Student: A lone arginine stands out at this site, on a loop beside a patch of largely uncharged helical residues. It belongs to the target, a regulatory LuxR family protein from Shinella, possibly just one domain of it.

The target sequence: MTSTTQCPLPARLIEIVSLIADGLSAKEIAKRLGISPTTINNYIATAMAITGVHRSTALVATALRKGWIE

The starting nanobody: QVQLVESGGGLVQAGGSLRLSCTASGYTSDINLMAWYRQAPGKERELVAAIASPGFIHYADSVKGRFTISRDNTKNTVSLQMDSLKPEDTAVYYCNAERLASSSGDLEEFWGQGTQVTVSS

Folding the sequences together gives this model.
Amino acid sequence: MTSTTQCPLPARLIEIVSLIADGLSAKEIAKRLGISPTTINNYIATAMAITGVHRSTALVATALRKGWIE
Amino acid sequence: QVQLVESGGGLVQAGGSLRLSCTASGYTSDINLMAWYRQAPGKERELVAAIASPGFIHYADSVKGRFTISRDNTKNTVSLQMDSLKPEDTAVYYCNAERLASSSGDLEEFWGQGTQVTVSS
């Protein structure tokens, strides 16, 4: 496995970012994971704050470029 | 549409403590995250601590074990307890609130005016 950077995101946030990359909405992710859409949005905002990005598209792009998701 | 009111900054001796408080008002029902950032002279603003509902918490490595972020369960109020303060903690501390636009995924950011924290040796 080639790690390009250490991922600062907990595994739950990585899972959510991967689902966003697959094209799922917060509502669809919430339904799949059995939690509220508000909780999904809280996780997304947290991931953005940790990584320093300001849009979900930038979050996904960063995660792909850094190798945190596939 | 969201106003942030900060309090608690000041001058303190190294090893001392301060507690910052920030209350969000306005359209607050859908705020996803509240956070504290800081900016020292000549440096970039950096994330200090963040808290999301339901209580998801993140700290910068430089403050872990010394700072504690907390959120009032009934209001959009965030506090930062700063213990064992060091001169390198000297900065303007900014309260931040973030809301995720549901359709676009764009982050809406709201900022307080900043409060000066000065730690003397």

Tutor: That is target R55, numbering sequentially along each chain, with no antibody scheme. All structures and binding effects here are computed, not measured. Every substitution is in the binder, and each design is compared with the baseline, the best so far.

Student: Is P54N/L100I tolerated without loss of affinity?

Tutor: Yes, predicted affinity even improves, making this the baseline. In CDR2, P54 only grazes the target, whereas N54 rests on target N42, and neighbouring binder S53 gains a hydrogen bond there. In CDR3, I100 keeps target N41 and M48 but trades I44 for A45. A polar partner plausibly suits the amide of N42, though either substitution could be responsible.

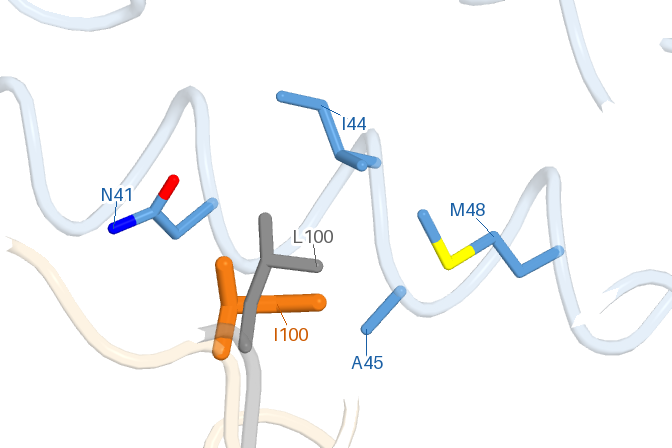
L100I near target N41, I44, A45 and M48, with the old side chain gray, the new one orange and target residues blue. Dashes in these pictures mark polar contacts in a single prediction; the discussion ignores those that don't recur across predictions.

Student: Predict the consequence of A52I/S102Q/L107F for target engagement.

Tutor: Probably much weaker engagement, with no reliable binding arrangement to inspect. In the baseline, A52 in CDR2 sits against target N42, while in CDR3 L107 lies on target M48 and H54 and S102 has no steady partner. All three grow, so crowding is a possible cause.

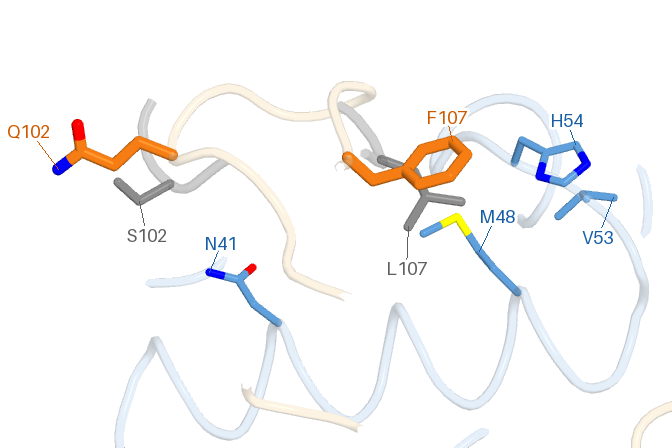
L107F and S102Q with target N41, M48, V53 and H54.

Student: Should I expect S53Y/F56M to leave binding intact, or change it?

Tutor: Expect it roughly intact, so the baseline stays. In CDR2, Y53 gives up the hydrogen bond to target N42, and binder A52 loses touch with that residue too. M56 loses target P10 but keeps L13, Y43 and T46, suggesting that a flexible hydrophobic chain can stand in for the ring.

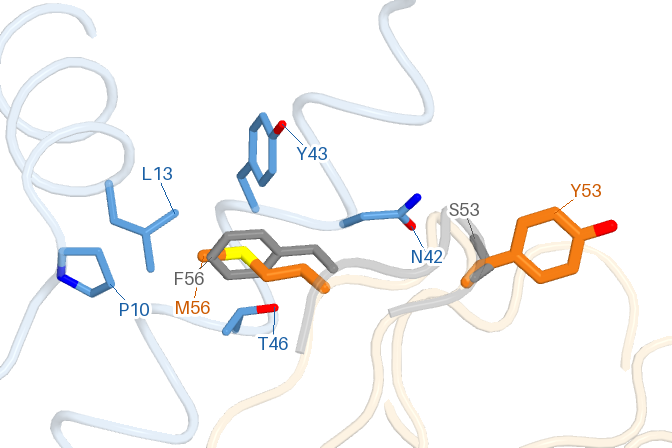
F56M and S53Y with target P10, L13, N42, Y43 and T46.

Student: Does affinity survive N32L/N54M/E109A?

Tutor: No, a large loss is predicted, and the complex cannot be modelled confidently. In the baseline, N32 in CDR1 packs against target N41 and N42 and hydrogen-bonds to the latter, which binder N54 also touches. E109 in CDR3 hydrogen-bonds to target H54. The replacement side chains cannot make such bonds, which may leave target polar groups unsatisfied.

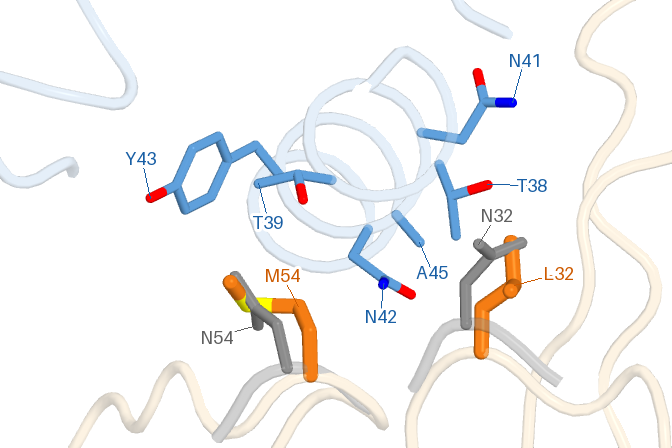
N32L and N54M with target T38, T39, N41 and N42.

Student: What would L33W/L107Y do to engagement?

Tutor: Probably weaken it greatly, again without a dependable model of the complex. The baseline's L33, in CDR1, lies on target A45 and T46, and its L107 on target M48 and H54. Large rings may not fit against these surfaces, although the two are not tested separately.

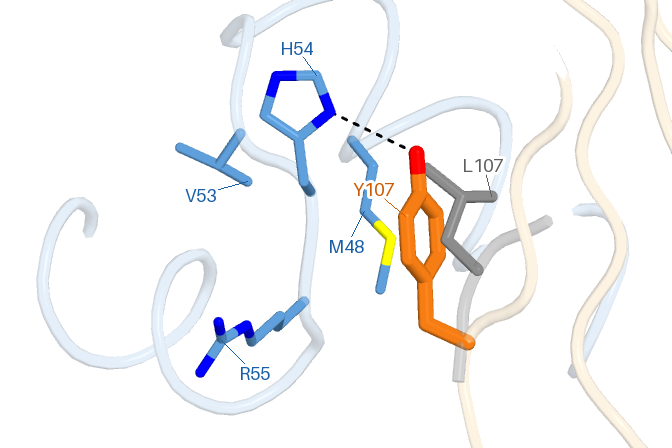
L107Y with target M48, V53, H54 and R55.

Student: Should H58Y/E109S change binding?

Tutor: Yes, for the better by prediction, and both are carried forward. Y58 in CDR2 keeps the histidine's contact with target I50 and also reaches P10, hydrophobic partners suited to a larger ring. S109 loses the hydrogen bond to target H54, so that bond appears dispensable.

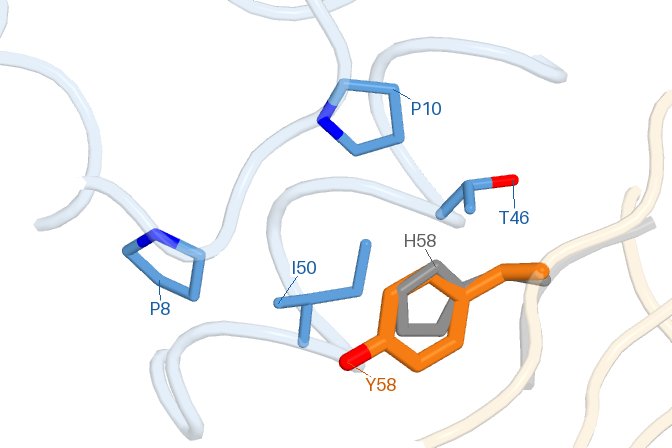
H58Y with target P8, P10, T46 and I50.

Student: Is F56I/D106R tolerated?

Tutor: No, predicted affinity falls sharply. Binder I56 holds only target Y43, losing P10, L13 and T46, perhaps because it lacks the reach of phenylalanine or methionine. In CDR3, D106 forms a salt bridge with target R55, whereas R106 sets one positive charge beside another. Both could contribute.

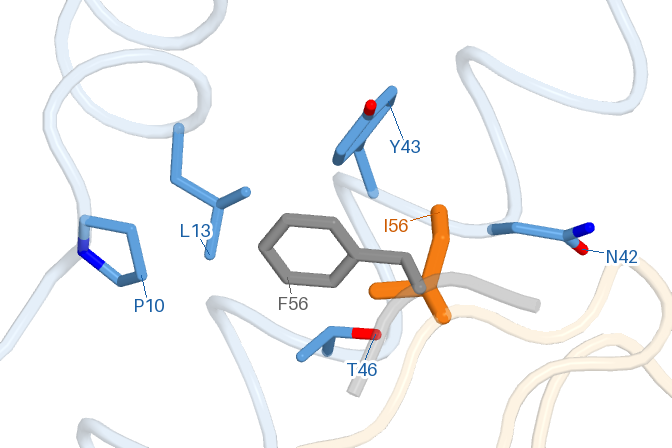
F56I with target P10, L13, Y43 and T46.

Student: Predict the consequence of E98A/G105M/L107A.

Tutor: Probably stronger engagement, and all three CDR3 substitutions join the baseline. G105 hardly meets the target, but M105 spreads over target I20, S25, A26 and I44. A107 gives up target A45 and M48 while keeping its backbone hydrogen bond to H54, and A98 loses only glancing contacts. Binder S104 and D106 gain hydrogen bonds to target S56, though binder F56 leaves target L13 and binder I100 leaves target M48. My inference is that the loop resettles, with methionine covering hydrophobic surface that glycine cannot.

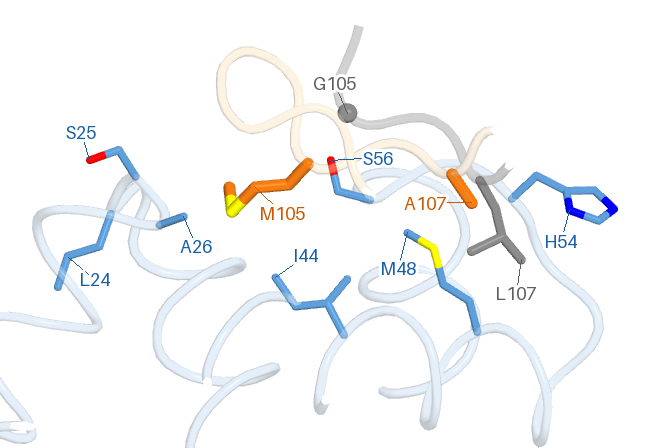
G105M and L107A with target S25, A26, I44, M48, H54 and S56.

Student: Would S102A/D106Y/A107H leave binding intact?

Tutor: It is expected to change it for the worse. A102 loses a faint contact with target N41, while H107 adds packing on target M48 and a hydrogen bond to H54. Y106 still lies against target R55 but lacks the salt bridge and the hydrogen bonds to target S56. Binder M105 also slips off target I20 and S25. These losses seem to outweigh the gains.

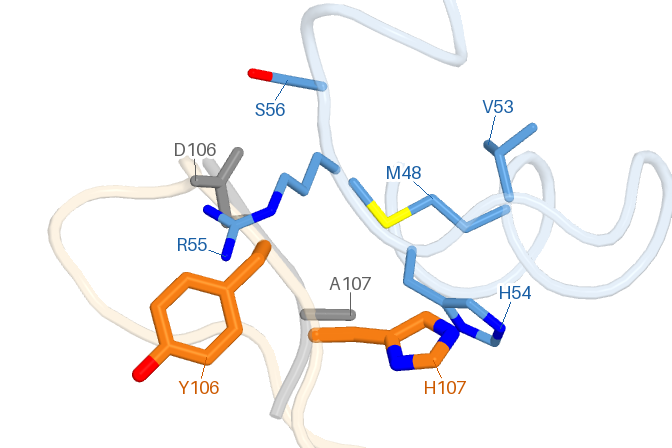
D106Y and A107H with target M48, H54, R55 and S56.

Student: Can the baseline take L33I/Y58H/D106H without losing affinity?

Tutor: No, predicted affinity drops. Binder I33 keeps target A45 but loses T46, and H58 still touches target I50. H106 hydrogen-bonds to target R55, without the salt bridge or aspartate's bonds to target S56. A hydrogen bond may be a poor replacement for the charge pair, but the other substitutions could share the cost.

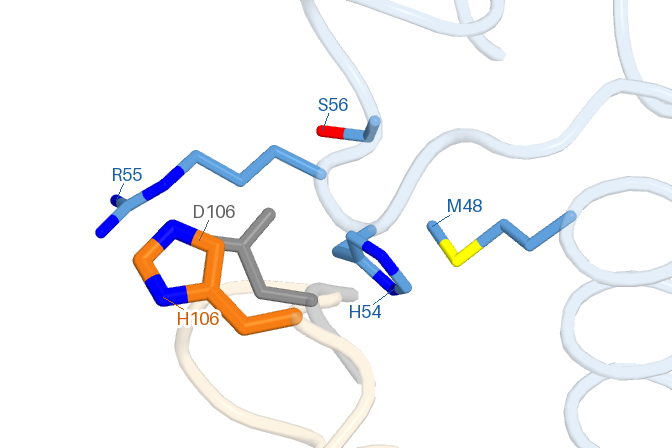
D106H with target M48, H54, R55 and S56.

Student: What follows from L33N/D106Q for engagement?

Tutor: Probably far weaker engagement. Binder N33 loses target T46 and puts a polar group against the methyl of A45. Q106 hydrogen-bonds to target R55 but, being neutral, cannot form the salt bridge. Its side of the loop also shifts: aspartate's bonds to target S56 go, and binder M105 leaves target S25 and A26. Poorer chemical matching at both positions is a plausible explanation.

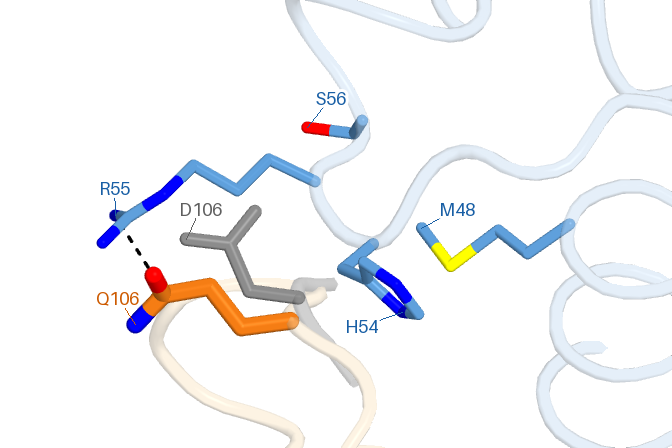
D106Q with target M48, H54, R55 and S56.

Student: Should I expect Y58H/I100L to change binding?

Tutor: Yes, expect a change for the worse. Both restore starting residues, yet the partners are unchanged: target I50 for binder 58, and target N41, I44 and A45 for binder 100. The contacts don't explain the decline or show which reversal matters.

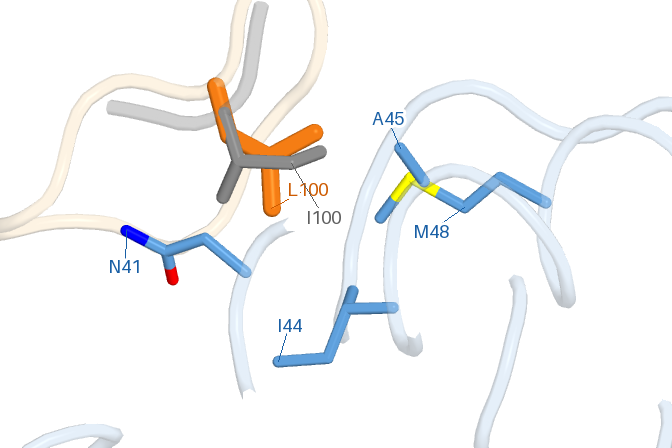
I100L with target N41, I44, A45 and M48.

Student: Is N32H/S53R tolerated?

Tutor: Yes, with predicted affinity about unchanged, so it is not adopted. Binder H32 keeps target N41 but leaves N42, which binder R53 only brushes. Both hydrogen bonds to N42 disappear, so they seem not to be essential, at least with polar replacements.

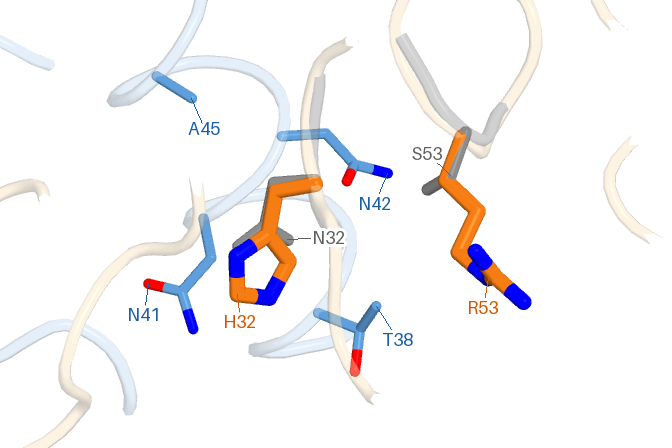
N32H and S53R with target T38, N41, N42 and A45.

Student: Predict how N54D/S104T affects engagement.

Tutor: Probably no change, and the baseline stands. Binder D54 skims target T39 and N42, just as N54 does in this baseline. T104 in CDR3 keeps the hydrogen bond to target S56, which uses the backbone and so presumably depends little on the side chain.

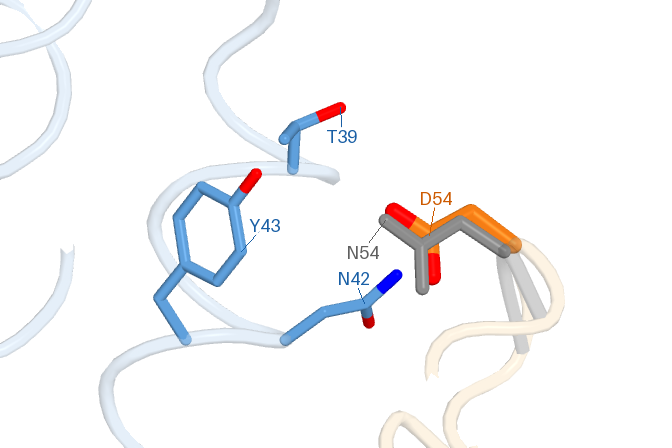
N54D with target T39, N42 and Y43.

Student: Would binding stay intact with N32G/I100V/S102D?

Tutor: No, it is predicted to become much worse. Binder G32 loses target N41 and nearly all contact with N42. V100 keeps isoleucine's partners with a smaller side chain, and D102 gains a hydrogen bond to target N41. Since histidine at 32 is tolerated, lost packing or glycine's flexibility may matter more than the lost hydrogen bond, though no substitution is isolated.

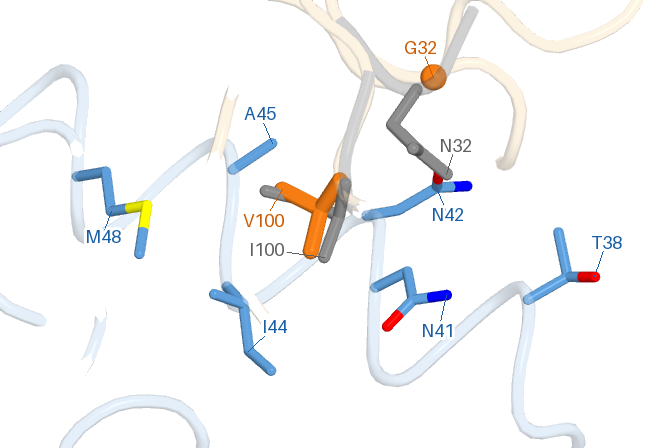
I100V and N32G with target N41, N42, I44 and A45.

Student: Is affinity retained with Y58F/M105Y/A107D?

Tutor: No, the predictions show a loss. Binder F58 touches target P10 as well as I50. Y105 keeps methionine's partners, adds target S56 and hydrogen-bonds to the backbone of target L24, S25 and A26. D107 adds target M48 and a hydrogen bond to H54, while binder D106 loses one to target S56. The richer contacts don't account for the result, although burying a charge against M48 might be costly.

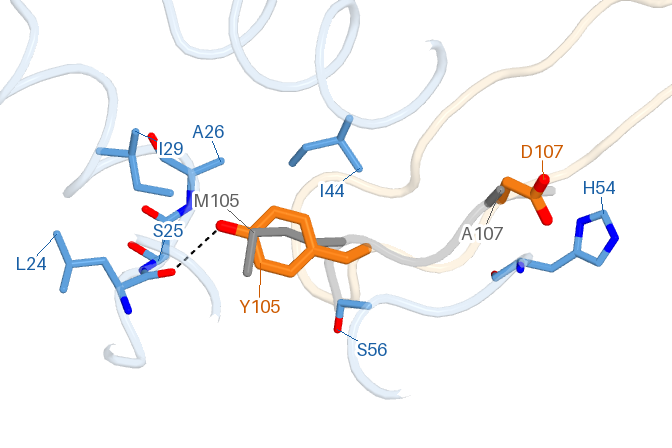
M105Y and A107D with target L24, S25, A26, I44, H54 and S56.

Student: What is the likely consequence of I31L/A101L/E108D?

Tutor: Probably stronger engagement, so this becomes the baseline. Position 31 is in CDR1, and 101 and 108 are in CDR3. None steadily touches the target before or after, though binder F56 regains target L13. An effect on loop shape is possible, but the contacts leave the gain largely unexplained.

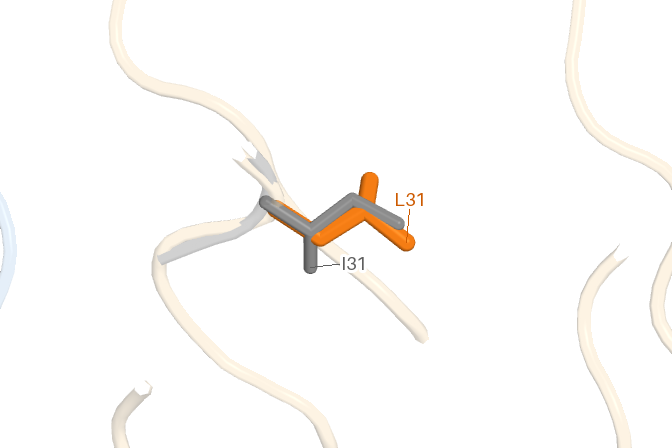
I31L, with no target residue close enough to be drawn.

Student: Which design is best overall?

Tutor: That last one, with a confidently modelled interface and predicted binding far better than the start. It carries I31L/P54N/H58Y/E98A/L100I/A101L/G105M/L107A/E108D/E109S.

Its sequence: QVQLVESGGGLVQAGGSLRLSCTASGYTSDLNLMAWYRQAPGKERELVAAIASNGFIYYADSVKGRFTISRDNTKNTVSLQMDSLKPEDTAVYYCNAARILSSSMDADSFWGQGTQVTVSS

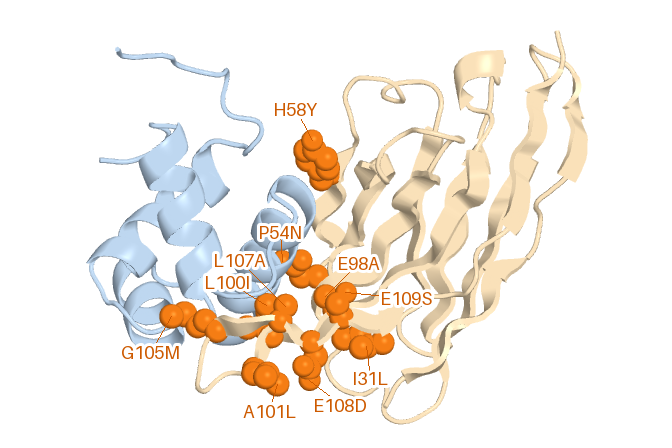
The whole final complex, target pale blue and binder pale orange, with side chains that differ from the start as orange spheres.

Student: So what does this target want from a binder?

Tutor: The substitutions come in groups, so single preferences are inferences. In CDR3, the predictions favor aspartate at 106 to pair with target R55 and hydrogen-bond to target S56, methionine at 105 over target I20, A26 and I44, and a small residue at 107 whose backbone meets target H54.

Along the helices, they favor hydrophobic cover from the binder: L33 on target A45 and T46, I100 on target I44 and A45, phenylalanine or methionine at 56 on target L13, Y43 and T46, and Y58 with framework L47 on target I50. Around target N41 and N42, polar side chains at binder 32, 53 and 54 fit, with some freedom in the choice.

They argue against removing or reversing the charge at 106, putting rings at 107, replacing L33, placing isoleucine at 56, or using glycine or leucine at 32. Extra contacts alone are no guarantee of better predicted binding.